The target is an actinomycete protein containing an RNA polymerase sigma-70 region 2 domain, and the sequence used may cover only one domain of it.

Target sequence: MPGDRLSATPHRCPGFVTDLVLRCADGEEEALGRLVDLFLPWVLGVVGEASSLMTDALAVEAFGRMWREAPGFDPKLGGAVAWVLEQARLTRVDTLRRGGLRSATAGD

The starting design was an 81-residue minibinder: MSEEERRRLERSERAFIRAIRFLGAVIRGSVPSNYSPEEIRARLAEMRDEFEELIAEESNPVIRADLSDMYEMIIAVYDRA

The site ran from the target's loop around Phe16 across helical surfaces bearing Val17, Thr18, Leu38, Phe39, Trp42 and Val81. The binder faced it with helices 1 and 3. All structures and binding effects here are model predictions and may differ from what experiments would show. Each trial made replacements in the baseline, the best binder up to that point.

## Trial 1: V62Q/I63V

In helix 3, Val62 rested on target Thr18 and Ile63 on target Phe16. Predicted affinity for V62Q/I63V was compromised. Val63 still reached that phenylalanine, but Gln62 only grazed the target's Cys13, Gly15 and Thr18, and binder Asp66 stopped packing against Thr18. Looser packing was a plausible cause, though neither replacement was tested alone.

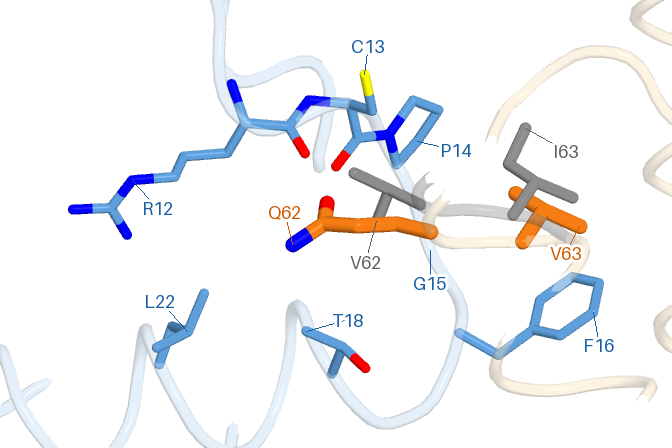
V62Q/I63V near target Phe16 and Thr18, with old side chains in gray, new ones in orange and target residues in blue. Only one of the repeated predictions is pictured each time, with dashes for its possible hydrogen bonds; the description keeps to bonds found in a majority of the models.

## Trial 2: E13D/D66L

Glu13, in helix 1, lay against target Phe16. Asp66, in helix 3, touched the target's Phe16 and Thr18 and hydrogen-bonded to Thr18 and the Val17 backbone. All told, the E13D/D66L variant was predicted to bind far more weakly. It could not be placed reliably. Leucine's side chain cannot form those hydrogen bonds, but E13D could also have been responsible.

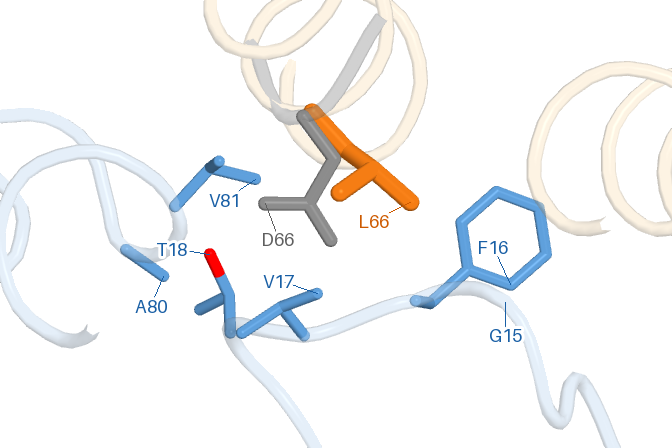
D66L beside target Val17 and Thr18, with the variant laid onto the earlier design's pose.

## Trial 3: E13D

This trial only shortened Glu13, a neighbor of target Phe16. The computed result was much weaker binding, again with no dependable pose. Aspartate keeps the charge but has less reach and suits helices poorly, either of which may have mattered. E13D alone could therefore account for the previous result.

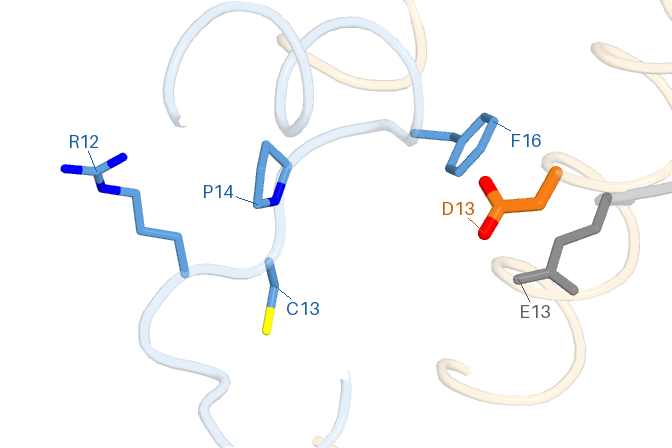
E13D near target Pro14 and Phe16.

## Trial 4: E13R/F16N

Both replacements fell in helix 1, where Glu13 met target Phe16 and the binder's own Phe16 covered target Val17 and Val81. Next to the baseline, E13R/F16N was predicted to bind far worse. Its placement was uncertain. Asparagine is a poor partner for two valines, although the charge reversal at position 13 could have contributed.

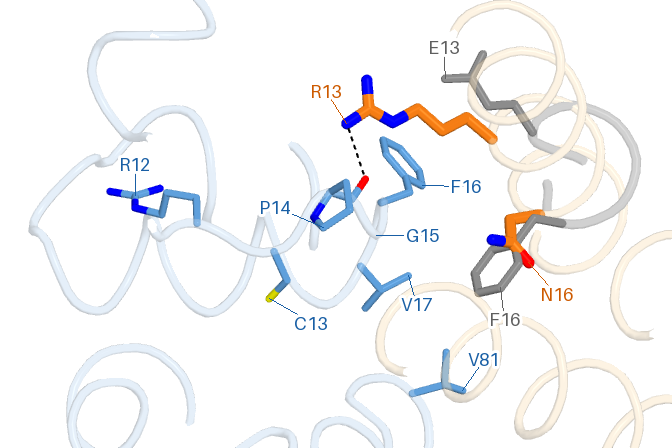
E13R/F16N beside target Phe16, Val17 and Val81.

## Trial 5: E13A

E13A trimmed the glutamate lying on target Phe16 to a methyl group. Predicted affinity was compromised. Ala13 hardly reached the ring, and binder Met73 lost target Ala82. The penalty was smaller than with aspartate, suggesting that helix preference mattered here along with side-chain length.

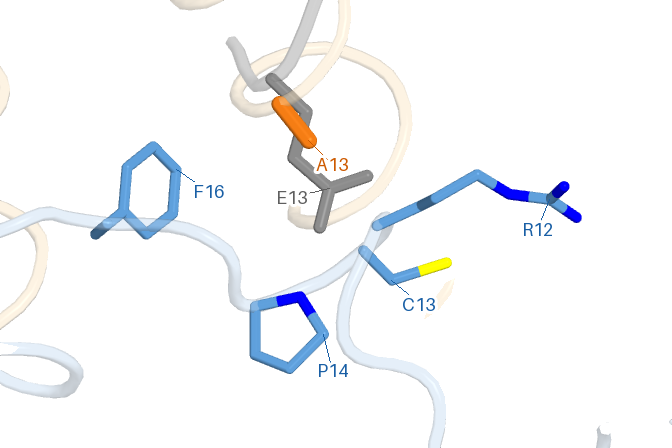
E13A next to target Phe16.

## Trial 6: I17S

Ile17, in helix 1, only brushed target Leu38. Overall, the I17S variant was expected to bind more weakly. Ser17 made similarly marginal contact, while binder Asp66 shifted its packing from target Thr18 to Val17. These contacts did not clearly explain the loss.

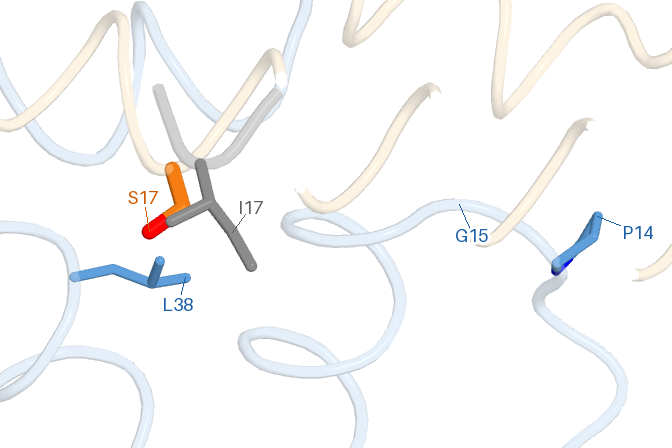
I17S near target Leu38.

## Trial 7: D69H

Asp69, in helix 3, touched the target's Gly79 and Val81 and hydrogen-bonded to the backbone of Ala80, Val81 and Ala82. Weaker binding was computed for D69H, and no trustworthy pose emerged. Histidine may have given up the carboxylate's hydrogen bonds without gaining enough in return.

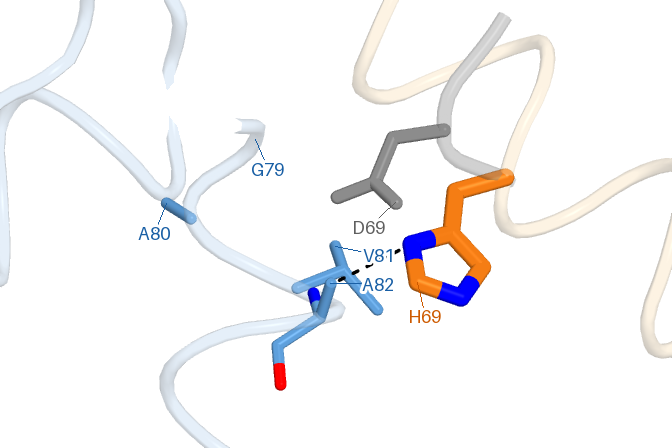
D69H beside target Gly79, Ala80, Val81 and Ala82.

## Trial 8: M70Q

Met70, in helix 3, spanned target Trp42 and Val81. Against the baseline, M70Q was predicted to bind worse. Gln70 kept only Trp42. Binder Leu67 gained target Phe16, but Asp69 and Met73 lost contacts along the target's Gly79–Ala82 stretch. A polar amide probably suited this hydrophobic spot less well than methionine.

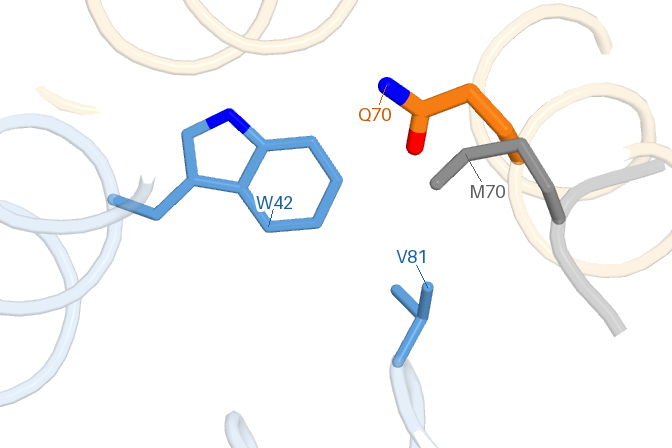
M70Q with target Trp42 and Val81.

## Trial 9: L9I/I20Y

In helix 1, Leu9 leaned on target Phe16, and Ile20 on target Leu38 and Phe39. Predicted affinity for L9I/I20Y was severely compromised. The variant had no reliable placement. Tyrosine may have crowded the center of the interface, but its effect could not be separated from that of L9I.

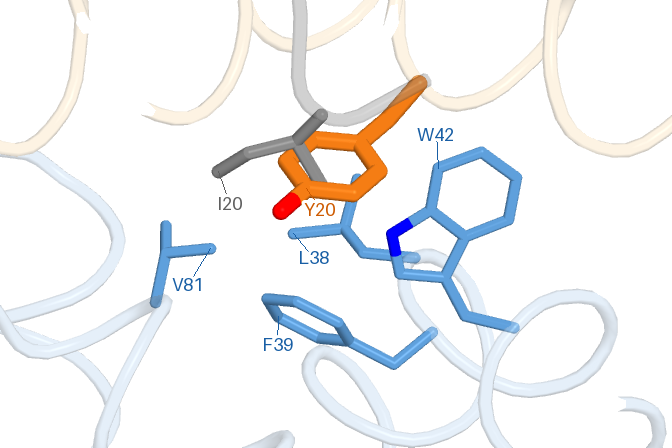
I20Y among target Leu38, Phe39, Trp42 and Val81.

## Trial 10: G24L

Gly24, in helix 1, made glancing contact with target Pro41 and Trp42. In all, the G24L variant was predicted to bind much more weakly. No convincing pose was found. Glycine probably let the helix approach closely, leaving too little room for leucine.

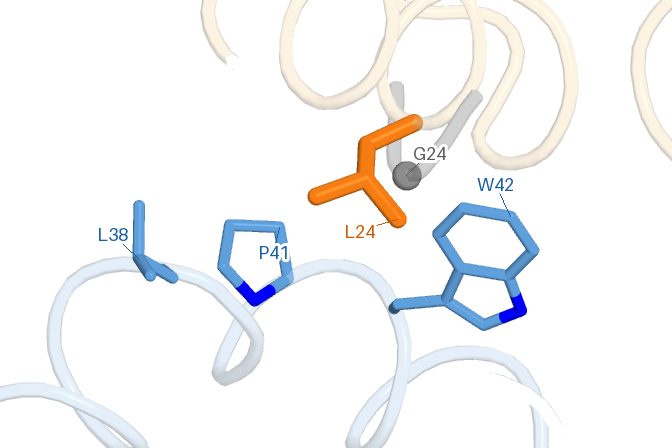
G24L facing target Pro41 and Trp42.

## Trial 11: R28E/D66S

Arg28, in helix 1, lay along target Pro41 and Leu44, while Asp66 hydrogen-bonded to target Val17 and Thr18. Far weaker binding was computed for R28E/D66S, whose pose was unresolved. Serine may have been too short for those bonds, and glutamate reversed the charge at position 28. Either could have caused the loss.

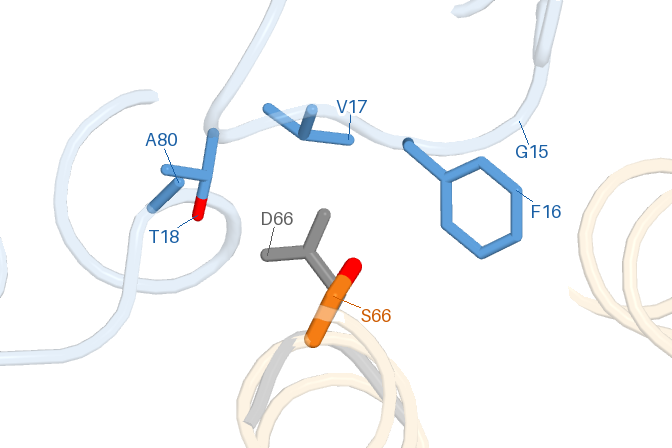
D66S near target Val17 and Thr18, with the variant laid onto the earlier design's pose.

## Trial 12: D66E

D66E lengthened the acidic side chain that hydrogen-bonded to target Val17 and Thr18. Next to the baseline, this variant was predicted to bind better. Glu66 kept those bonds, added the backbone of target Phe16, and packed along target Gly15, Phe16 and Val17. Binder Asn60 gained a hydrogen bond to the target's Cys13 backbone, while Asp69 and Met73 shed some contacts.

The extra methylene probably brought the carboxylate closer to the backbone amides at the start of the target helix, a natural site for negative charge. D66E was carried forward.

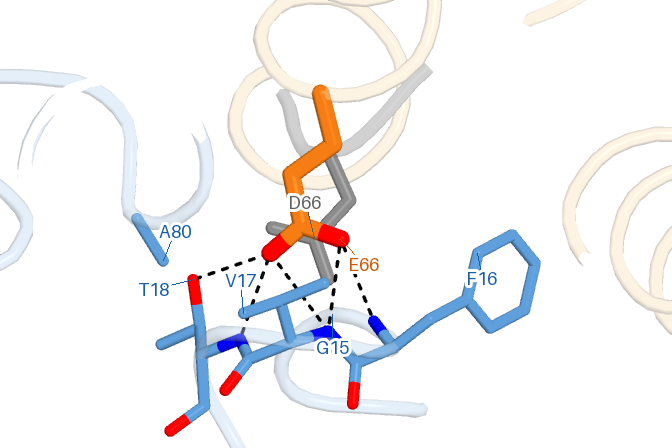
D66E against target Gly15, Phe16, Val17 and Thr18.

## Trial 13: L23V

Leu23, in helix 1, sat against target Trp42. Predicted affinity for L23V was improved. Val23 touched the same residue, so the contacts offered no clear explanation, though a smaller side chain may have fitted the indole more comfortably. L23V joined D66E in the baseline.

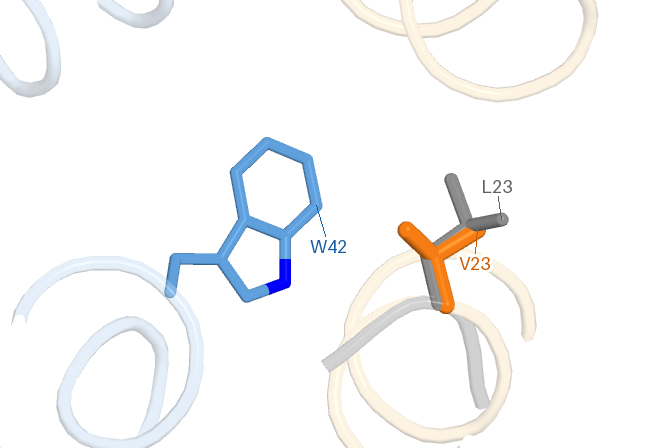
L23V beside target Trp42.

## Trial 14: V62Y

Val62 now touched target Pro14 and Thr18. All told, the V62Y variant was expected to bind far more weakly. Tyr62 retained only Pro14. Binder Phe16 and Asp69 both lost their packing on target Val81, and Asp69 lost its hydrogen bond to target Ala82. The bulky ring may have pushed the binder out of position.

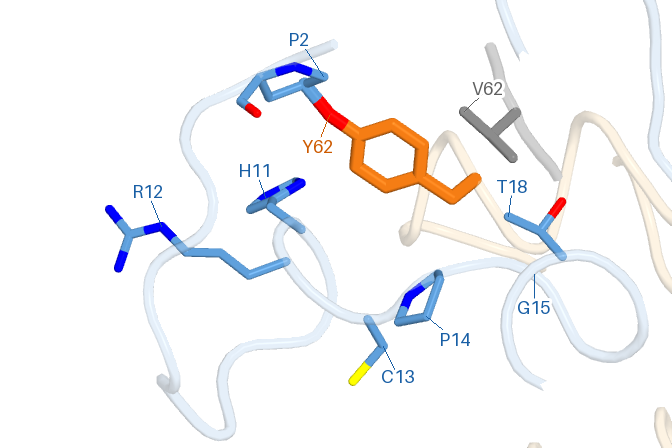
V62Y near target Pro14 and Thr18.

## Trial 15: S2L/I63Y

Ser2, at the binder's N-terminus, had no lasting target contact, whereas Ile63 met target Cys13 and Phe16. Much weaker binding was computed for S2L/I63Y. Leu2 remained uninvolved, Tyr63 moved to target Pro14 and Gly15, and binder Leu9 and Ser12 lost target Phe16. Disrupted packing around that ring suggested I63Y as the cause, although it was not isolated.

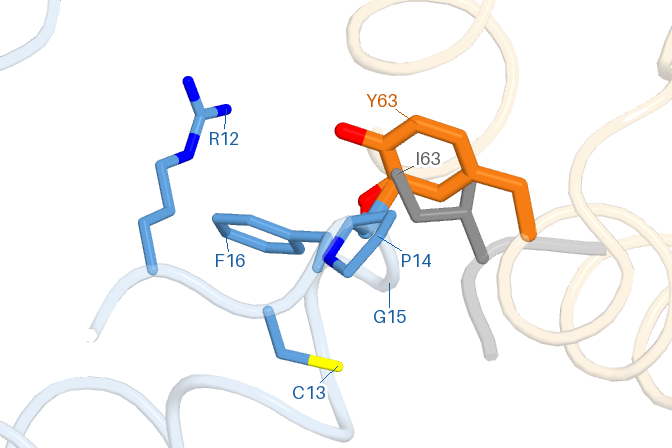
I63Y along target Cys13, Pro14, Gly15 and Phe16.

## Trial 16: A65Q

Ala65, in helix 3, just skimmed target Gly79. The A65Q variant was predicted to bind about as well as the baseline. Gln65 also scarcely touched Gly79, consistent with a peripheral position. The baseline kept alanine.

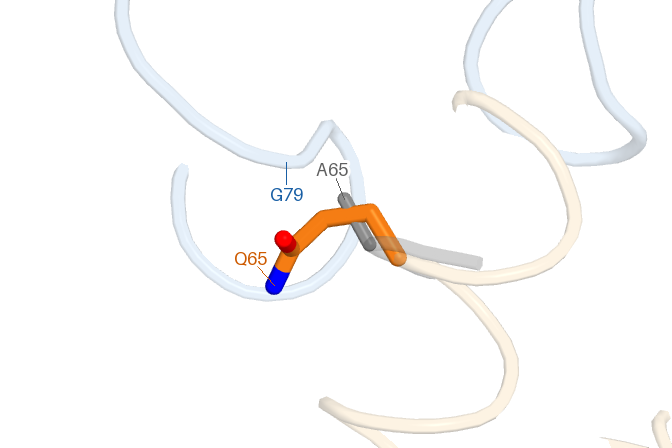
A65Q near target Gly79.

## Trial 17: D69Y/M73Q

In helix 3, Asp69 touched target Val81 and Ala82 and hydrogen-bonded to the latter's backbone, while Met73 rested on target Trp42. Predicted affinity for D69Y/M73Q was improved. Tyr69 gave up the hydrogen bond but extended its packing to target Leu85. Gln73 stayed on Trp42, and binder Ile20 lost a backbone hydrogen bond to that tryptophan.

Broader hydrophobic coverage may have outweighed the lost bonds. Histidine had not helped at position 69 in an earlier baseline, however, and neither new replacement was tested alone. Both were carried forward.

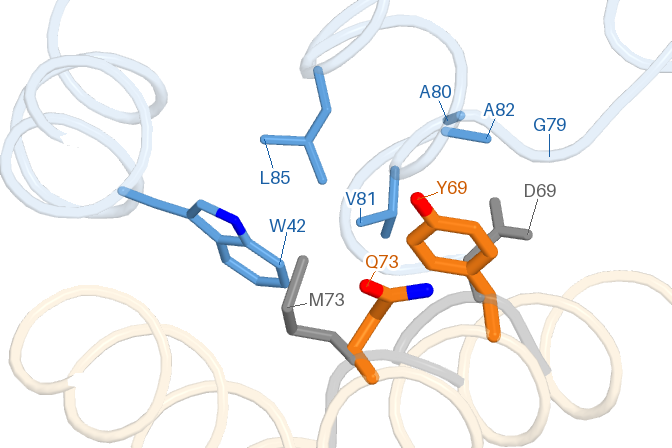
D69Y/M73Q with target Trp42, Val81, Ala82 and Leu85.

## Trial 18: Y35M

Tyr35 sat in a binder loop without persistent target contact. On balance, the Y35M variant was predicted to bind much as the baseline did. Met35 likewise stayed off the interface, which probably explained the result. Tyrosine was retained.

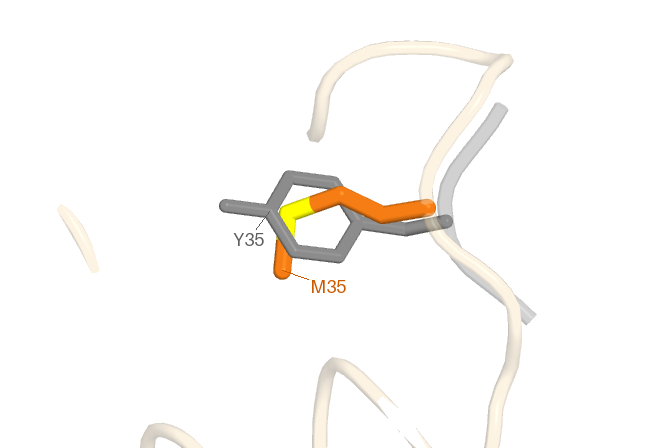
Y35M, with no target residue close enough to be drawn.

## Trial 19: E66I

Glu66 packed along target Gly15, Phe16 and Val17 and hydrogen-bonded to the backbone from Phe16 to Thr18, as well as to the threonine itself. Far weaker binding was computed for E66I. The binder adopted a different pose, with Ile66 against target Phe39, Trp42 and Leu85. This single replacement suggested that the carboxylate had helped fix the binder's orientation.

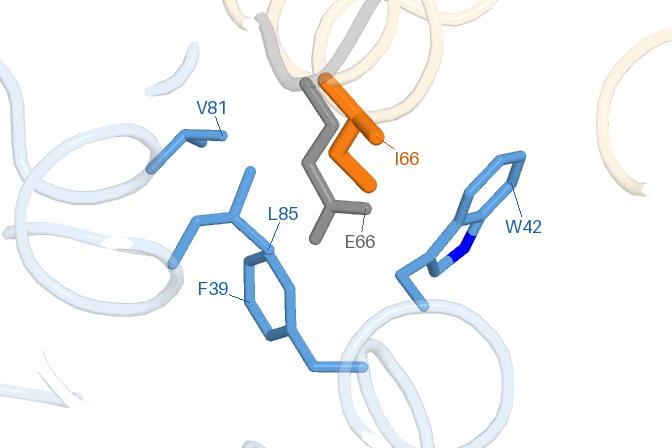
E66I near target Phe39, Trp42 and Leu85, with the old binder laid onto the new pose.

## The final design

The best design came from trial 17 and carried L23V/D66E/D69Y/M73Q. It was predicted to bind far better than the starting design, and its interface was modelled with confidence.

Final sequence: MSEEERRRLERSERAFIRAIRFVGAVIRGSVPSNYSPEEIRARLAEMRDEFEELIAEESNPVIRAELSYMYEQIIAVYDRA

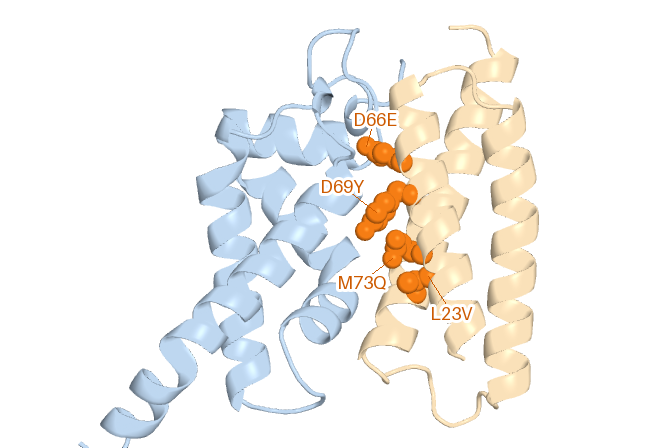
The whole final complex, with the target in pale blue, the binder in pale orange and side chains that differ from the start as orange spheres.

## What the target wants

The predictions favored an acidic anchor at binder position 66, with glutamate preferred over aspartate for reaching the target backbone from Phe16 to Thr18. Beside it, the target's Phe16 was surrounded by binder Leu9, Ser12, Glu13, Phe16 and Ile63. Glutamate fared better than aspartate or alanine at position 13, and compact valine did better than tyrosine at 62.

The rest of the favored interface was largely hydrophobic. Binder Phe16 covered target Val17 and Val81, and Ile17 and Ile20 met target Leu38. Target Trp42 was enclosed by binder Ile20, Val23, Ile27, Met70 and Gln73, with valine preferred to leucine at 23 and methionine to glutamine at 70. Binder Tyr69 reached the target's Val81, Ala82 and Leu85, though its predicted benefit was seen only together with Gln73.

The predictions argued against a hydrophobic residue at binder position 66, bulk at 24 or 62, serine at 17 and histidine at 69. Tyrosine at 20 or 63, asparagine at 16 and glutamate at 28 were also suspect, but only on evidence from paired replacements. The replacements tried at positions 35 and 65 made little computed difference.